Tuning a nanobody against holo-[acyl-carrier-protein] synthase

The target is bacterial holo-[acyl-carrier-protein] synthase: MIKSGLSIVETKEIETLKPLEKFFTKSEIEESKRKIQSLAGKLAGKKSFLIAAGINNVDILNKIEIKKRSSGKPYIKINDFSIKKNLEEKCISISISHIEKFAVAFCLIYDKKETGIP

The starting nanobody, numbered sequentially along its chain, is: QVQLQESGGGLVQAGGSLRLSCAKSGRYSIFSAMGWFRQAPGKEREFVAAIRKIDGSTNYADSVKGRFTILRDKGMNTAYLQMNSLEPEDTAVYYCAASFDLSLNEEYFGFWGQGTQVTVSS

Here is the predicted structure of the unmutated complex.
């Protein structure tokens, strides 16, 4: 089974999120240098994940984190135990793009098979 | 946790007006859209109106066009439904809802209030 989520965030919306620590981890705030484009990308990624996972609780936004692999590809680190347990047998793929004053993110959640069978 | 609370419902005579309000608890708003839905006894819940945060664009059910107006404050912490020229057929429980999605499709509204009763007498 494949689930997906799409989110678009206007970068200036970040200016309304106070305090930032309720929406982002300390690591995300430091890595972004508090730049609104970077934070918008992280928020779009996290919202797309919540949509794909069917999670209707926004209070966990600072308990999930958008990180980057050495390749630059984003991924989500889940620090909430309940969510992590529910998704332990799933693969999560996130892509993030920026277009002028917007950040766009797409998330897929699907079953991983060791044999690679679809 | 974000909570949606409706107010402004009640009993009104046909031809009358009501204004519904929906407030989000706290001052956090990450929703991309807010909307109003209604459910009459024994019927499926139906879309009434929605407003998008990013550009303020609106969408209305055909049954309420010209009579109902959806409004919001700047931060979309409060949404309103101005209901004019009310008819007995508008009698229903009215729900406020919110969505992360820019689409105004009802299937993407994941956050719901408890509802407020509107009764229009003939």
């Amino acid at each position: 089974m494949i689930k997906s989520g799409l989110s678009i965030v206007e970068t200036k919306e970040i200016e309304t999120l106070k305090p930032l620590e309720k929406f982002f981890t300390k690591s995300e705030i430091e890595e972004s240098k508090r730049k609104i484009q970077s934070l918008a990308g992280k928020l779009a990624g996290k919202k797309s994940f919540l949509i794909a996972a069917g999670i209707n609780n926004v209070d966990i936004l600072n308990k999930i984190e958008i990180k980057k692999r050495s390749s630059g590809k984003p991924y989500i680190k889940i620090n909430d135990f309940s969510i992590k347990k529910n998704l332990e047998e799933k693969c999560i793929s996130i892509s993030i793009s920026h277009i002028e004053k917007f950040a766009v993110a797409f998330c897929l959640i699907y079953d991983k098979k060791e044999t690679g069978i679809p | 946790q974000v909570q949606l609370q409706e107010s402004g419902g009640g009993l009104v005579q046909a031809g009358g007006s009501l204004r519904l309000s929906c407030a989000k608890s706290g001052r956090y708003s990450i929703f991309s859209a807010m909307g109003w839905f209604r459910q009459a006894p024994g019927k499926e819940r139906e879309f009434v109106a929605a407003i998008r945060k990013i550009d303020g664009s609106t969408n209305y059910a055909d049954s309420v066009k010209g009579r109902f107006t959806i409004l919001r404050d700047k931060g979309m912490n409060t949404a309103y439904l101005q209901m004019n020229s009310l008819e007995p057929e508008d009698t229903a429980v009215y729900y406020c809802a919110a969505s992360f999605d820019l689409s105004l499709n009802e299937e993407y509204f994941g956050f719901w209030g408890q509802g407020t009763q509107v009764t229009v007498s003939s």

All structures and outcomes here are a model's predictions, unverified by measurement.

Should we expect F100N, in the binder's CDR3 loop, to leave binding intact or change it? The prediction is a change for the worse. A polar amide replaces an aromatic ring, but neither version docks reliably, so contacts cannot explain the loss. The starting design remains our template, the best design so far.

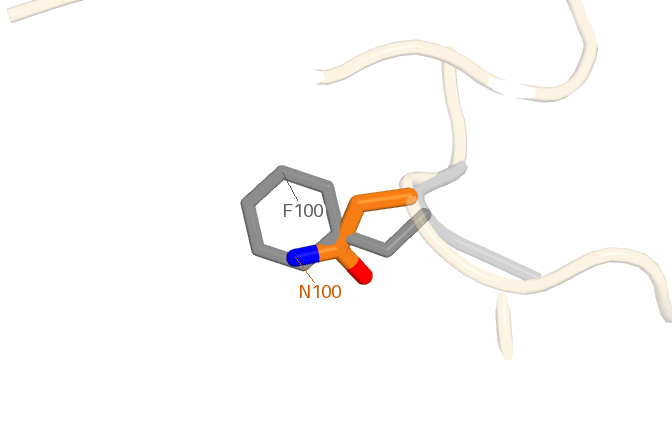
F100N, with the old binder overlaid on the new pose, the old side chain gray and the new one orange; target residues, blue in close-ups, are too distant to appear. Throughout, dashed lines are the polar contacts of just the one model drawn; some don't hold up in repeat predictions, and the text doesn't count them.

Does G110S, also in CDR3, cost us anything? No, predicted binding holds about level. Serine adds a small polar side chain, the binder's placement stays uncertain, and the mutation is not kept.

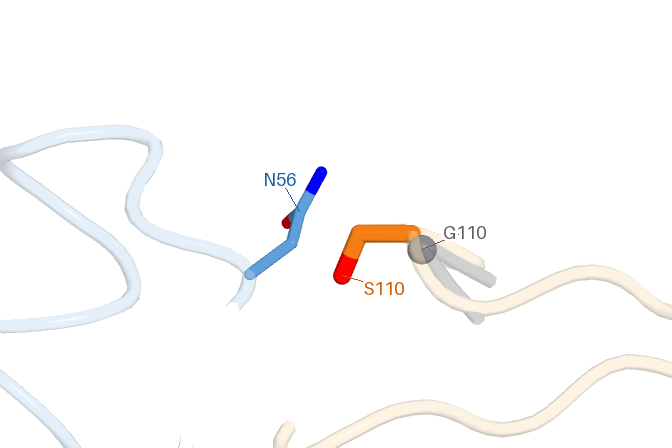
G110S beside the target's Asn56.

What is the consequence of S32L in CDR1? Reduced binding is predicted. Leucine is larger and greasier than serine, but without a dependable pose we cannot say what it disturbs.

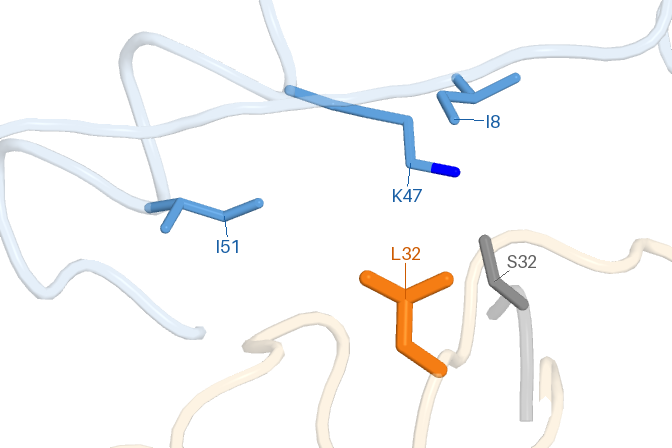
S32L with the target's Ile8, Lys47 and Ile51.

Does G110T loosen the binder's hold? No, the modelled hold is about the same. Threonine, like serine here, leaves the placement unresolved, and the template stands.

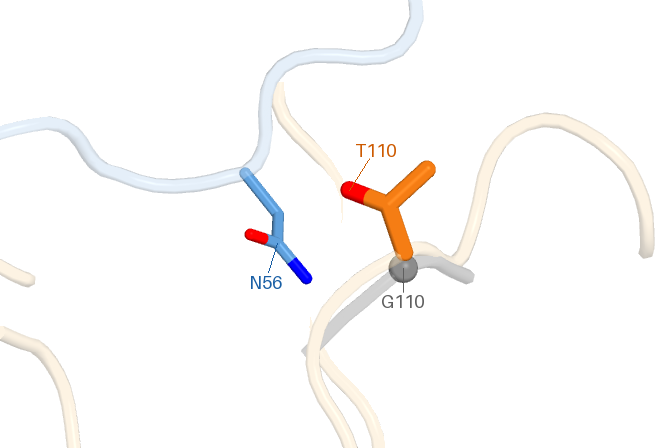
G110T beside the target's Asn56.

Should we expect Y28Q, in CDR1, to change binding? The model leaves it essentially intact. Trading the ring for a flexible amide yields no settled pose, and the template keeps tyrosine.

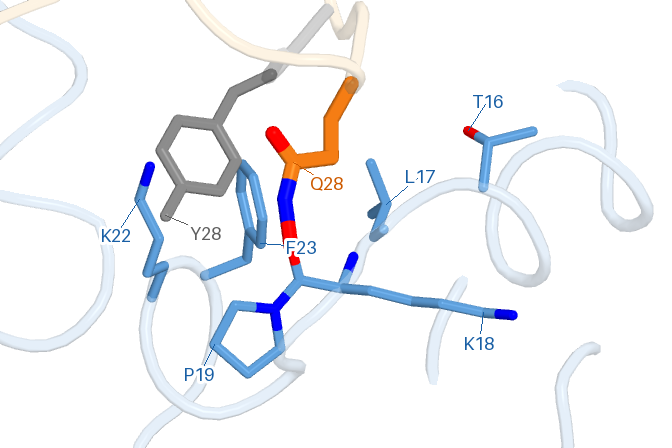
Y28Q with target residues including Leu17, Lys22 and Phe23.

Is there a price for Y28S? None to speak of in predicted binding. The pose remains uncertain and the template unchanged, though both replacements suggest that the ring is dispensable so far.

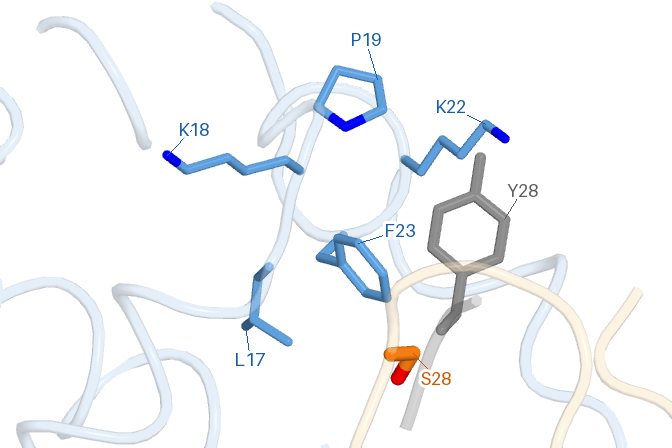
Y28S with target residues including Pro19, Lys22 and Phe23.

How would we sum up F100L? Predicted binding is greatly enhanced. Where the binder had no reliable placement, its Leu100 now nestles against the target's Leu50, Ile51 and Val58. Since asparagine fares worse than phenylalanine, this patch probably favors a nonpolar side chain, with branched leucine fitting better than a broad ring. This mutant becomes the template.

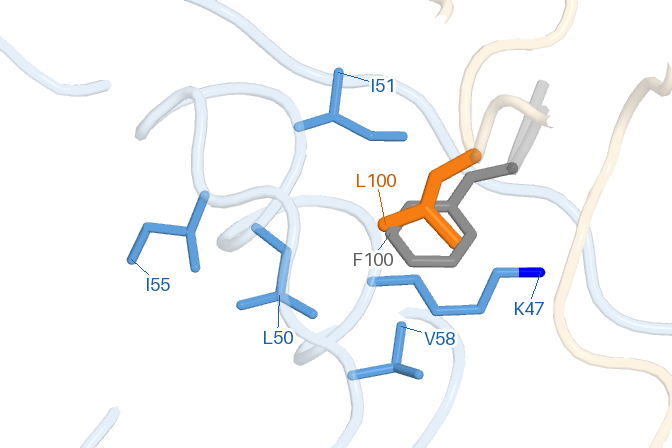
F100L with target residues including Leu50, Ile51 and Val58.

Does I30E, in CDR1, weaken the grip? Yes, the predicted grip is far weaker. The binder's Ile30 rests against the target's Lys47 and Val58, and its backbone hydrogen-bonds to Lys47. With glutamate, the model can no longer place the binder reliably. The nearby lysine might seem to invite an acid, but losing isoleucine's nonpolar fit probably costs more than pairing could repay.

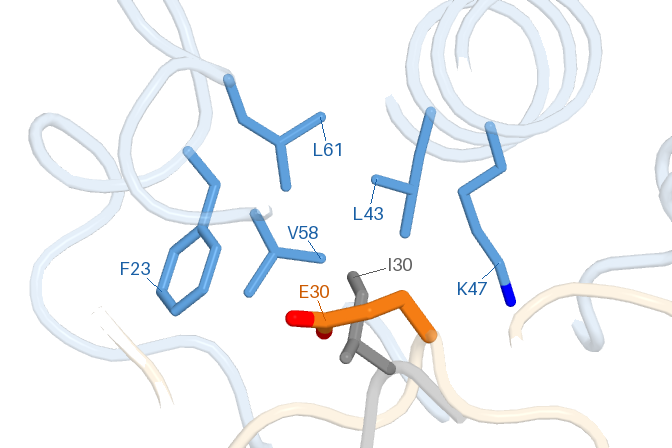
I30E overlaid on the template's pose, with the target's Phe23, Leu43, Lys47, Val58 and Leu61.

Will I54T, in CDR2, leave binding intact or change it? It changes predicted binding for the worse. The binder's Ile54 lies against Ile8 and Phe102 on the target's strands, whereas threonine makes no lasting contact. Smaller and more polar, it seems unable to cover this hydrophobic patch.

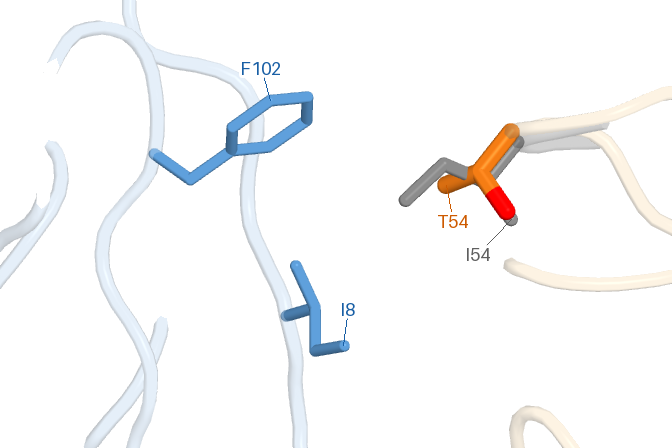
I54T with the target's Ile8 and Phe102.

Does S32Q cost us anything? Yes, computed binding falls. The binder's Ser32 only grazes the target's Lys47, and glutamine brushes Ile8 and Glu13 as well. Elsewhere, the binder's Ile30 and Asp101 gain contact with the target's Phe23 and Ile51 respectively, but its Lys53 loses a salt bridge to the target's Glu13. Because leucine also does poorly here, the position probably suits a small residue.

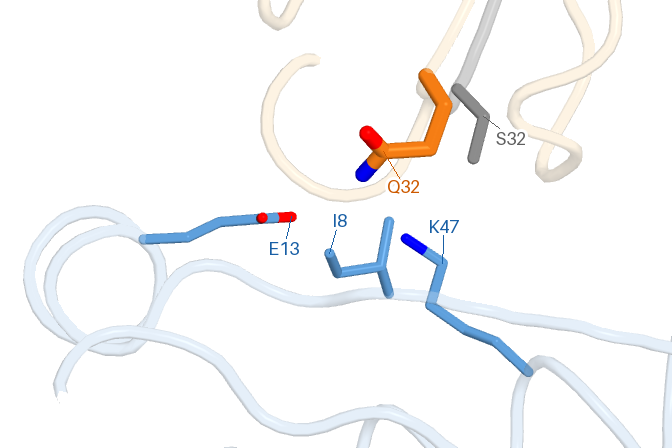
S32Q with the target's Ile8, Glu13 and Lys47.

What does G110F mean for binding? A reduction, in the model. The binder's Gly110 skims the target's Asn56, while phenylalanine presses against both Gly54 and Asn56 of the target. Added contact need not help: a large hydrophobic ring may be ill suited to this polar spot. Smaller serine and threonine are tolerated, though on a template without a settled pose.

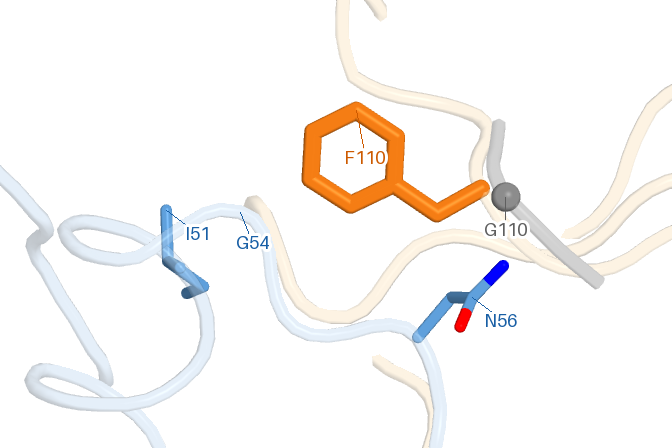
G110F with the target's Ile51, Gly54 and Asn56.

Does Y28S reduce the hold now that the template carries Leu100? No, the predicted hold is about unchanged. Serine, like tyrosine, sits against the target's Phe23. The binder also gains contacts from Gln1 to the target's Asp59 and from Ile30 to Phe23, plus a hydrogen bond from Ser32 to the target's Lys47. These bring no clear net benefit, and the template keeps Tyr28.

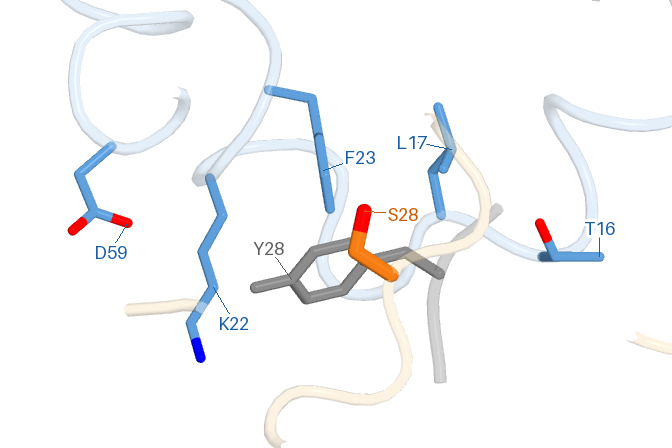
Y28S with target residues including Lys22, Phe23 and Asp59.

Should we expect I30Y to change binding? Yes, the prediction is far worse. Isoleucine's contacts with the target's Lys47 and Val58 give way to an uncertain pose. With both an acid and a bulky ring faring badly, this site seems to need a compact aliphatic side chain.

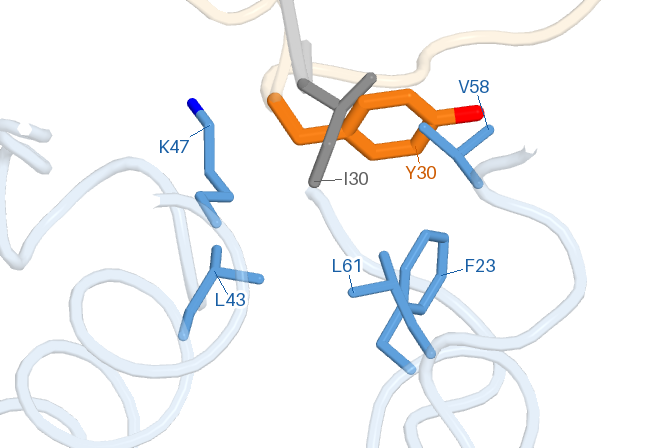
I30Y with the target's Phe23, Leu43, Lys47, Val58 and Leu61.

Does F31L, in CDR1, cost us anything? No, it gains predicted binding. Neither side chain stays in contact with the target, so the effect seems indirect, perhaps a resettling of the loop. The binder's Gln1 gains hydrogen bonds to the target's backbone at Asn56 and Val58, and its Arg27 to that backbone at Lys22, while its Tyr28 leaves the target's Phe23. F31L joins the template.

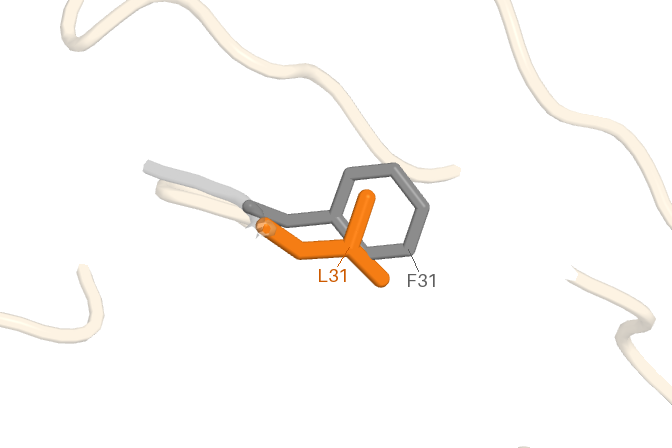
F31L, with no target residue near enough to draw.

What is the consequence of Y108R in CDR3? Enhanced binding is predicted. Tyrosine makes no lasting contact and arginine only brushes the target's Ser4 and Ile51, too little to explain the gain. The mutation is carried forward.

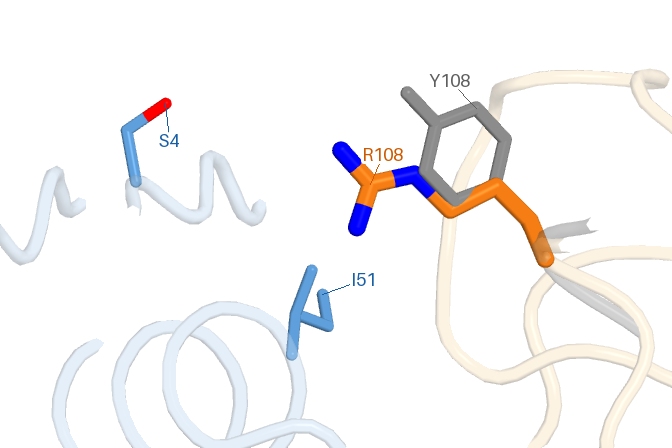
Y108R with the target's Ser4 and Ile51.

Does the neighboring E107R loosen the hold? No, the modelled hold is much the same. Neither residue steadily touches the target, which may be why reversing the charge matters little. The template keeps Glu107.

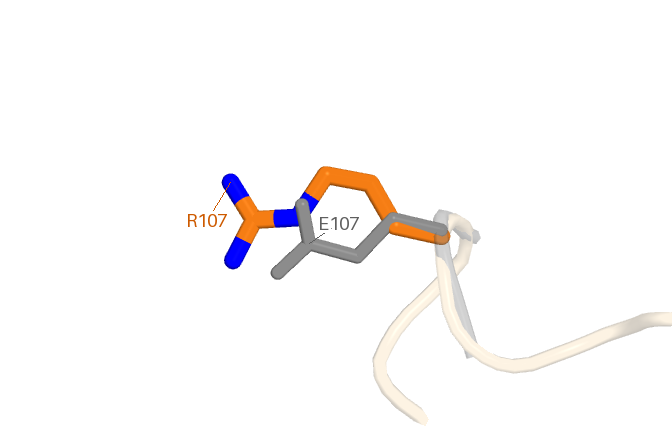
E107R, with no target residue near enough to draw.

The best design is F31L/F100L/Y108R, with a confidently modelled interface and far better predicted binding than the start: QVQLQESGGGLVQAGGSLRLSCAKSGRYSILSAMGWFRQAPGKEREFVAAIRKIDGSTNYADSVKGRFTILRDKGMNTAYLQMNSLEPEDTAVYYCAASLDLSLNEERFGFWGQGTQVTVSS

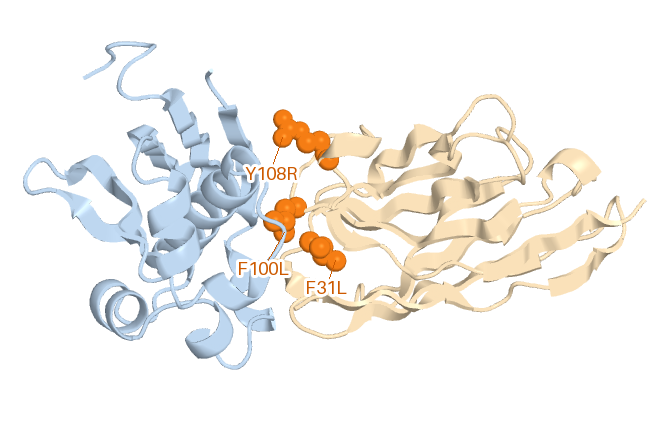
The final complex, with the target pale blue, the binder pale orange and the F31L/F100L/Y108R side chains as orange spheres.

What, then, does this target want? The predictions favor branched aliphatic side chains on its hydrophobic patches: the binder's Leu100 on the target's Leu50, Ile51 and Val58, its Ile30 on Phe23, Leu43, Val58 and Leu61, and its Ile54 on Ile8 and Phe102. Around these, the binder's small Ser32 hydrogen-bonds to the target's Lys47, its Lys53 and Arg27 form salt bridges with the target's Glu13 and Asp59, and its Gln1 hydrogen-bonds to the target's backbone. The binder's Leu31 and Arg108 are favored despite little direct contact. The predictions argue against asparagine or phenylalanine at binder position 100, an acid or a ring at 30, threonine at 54, and bulk at 32 or 110.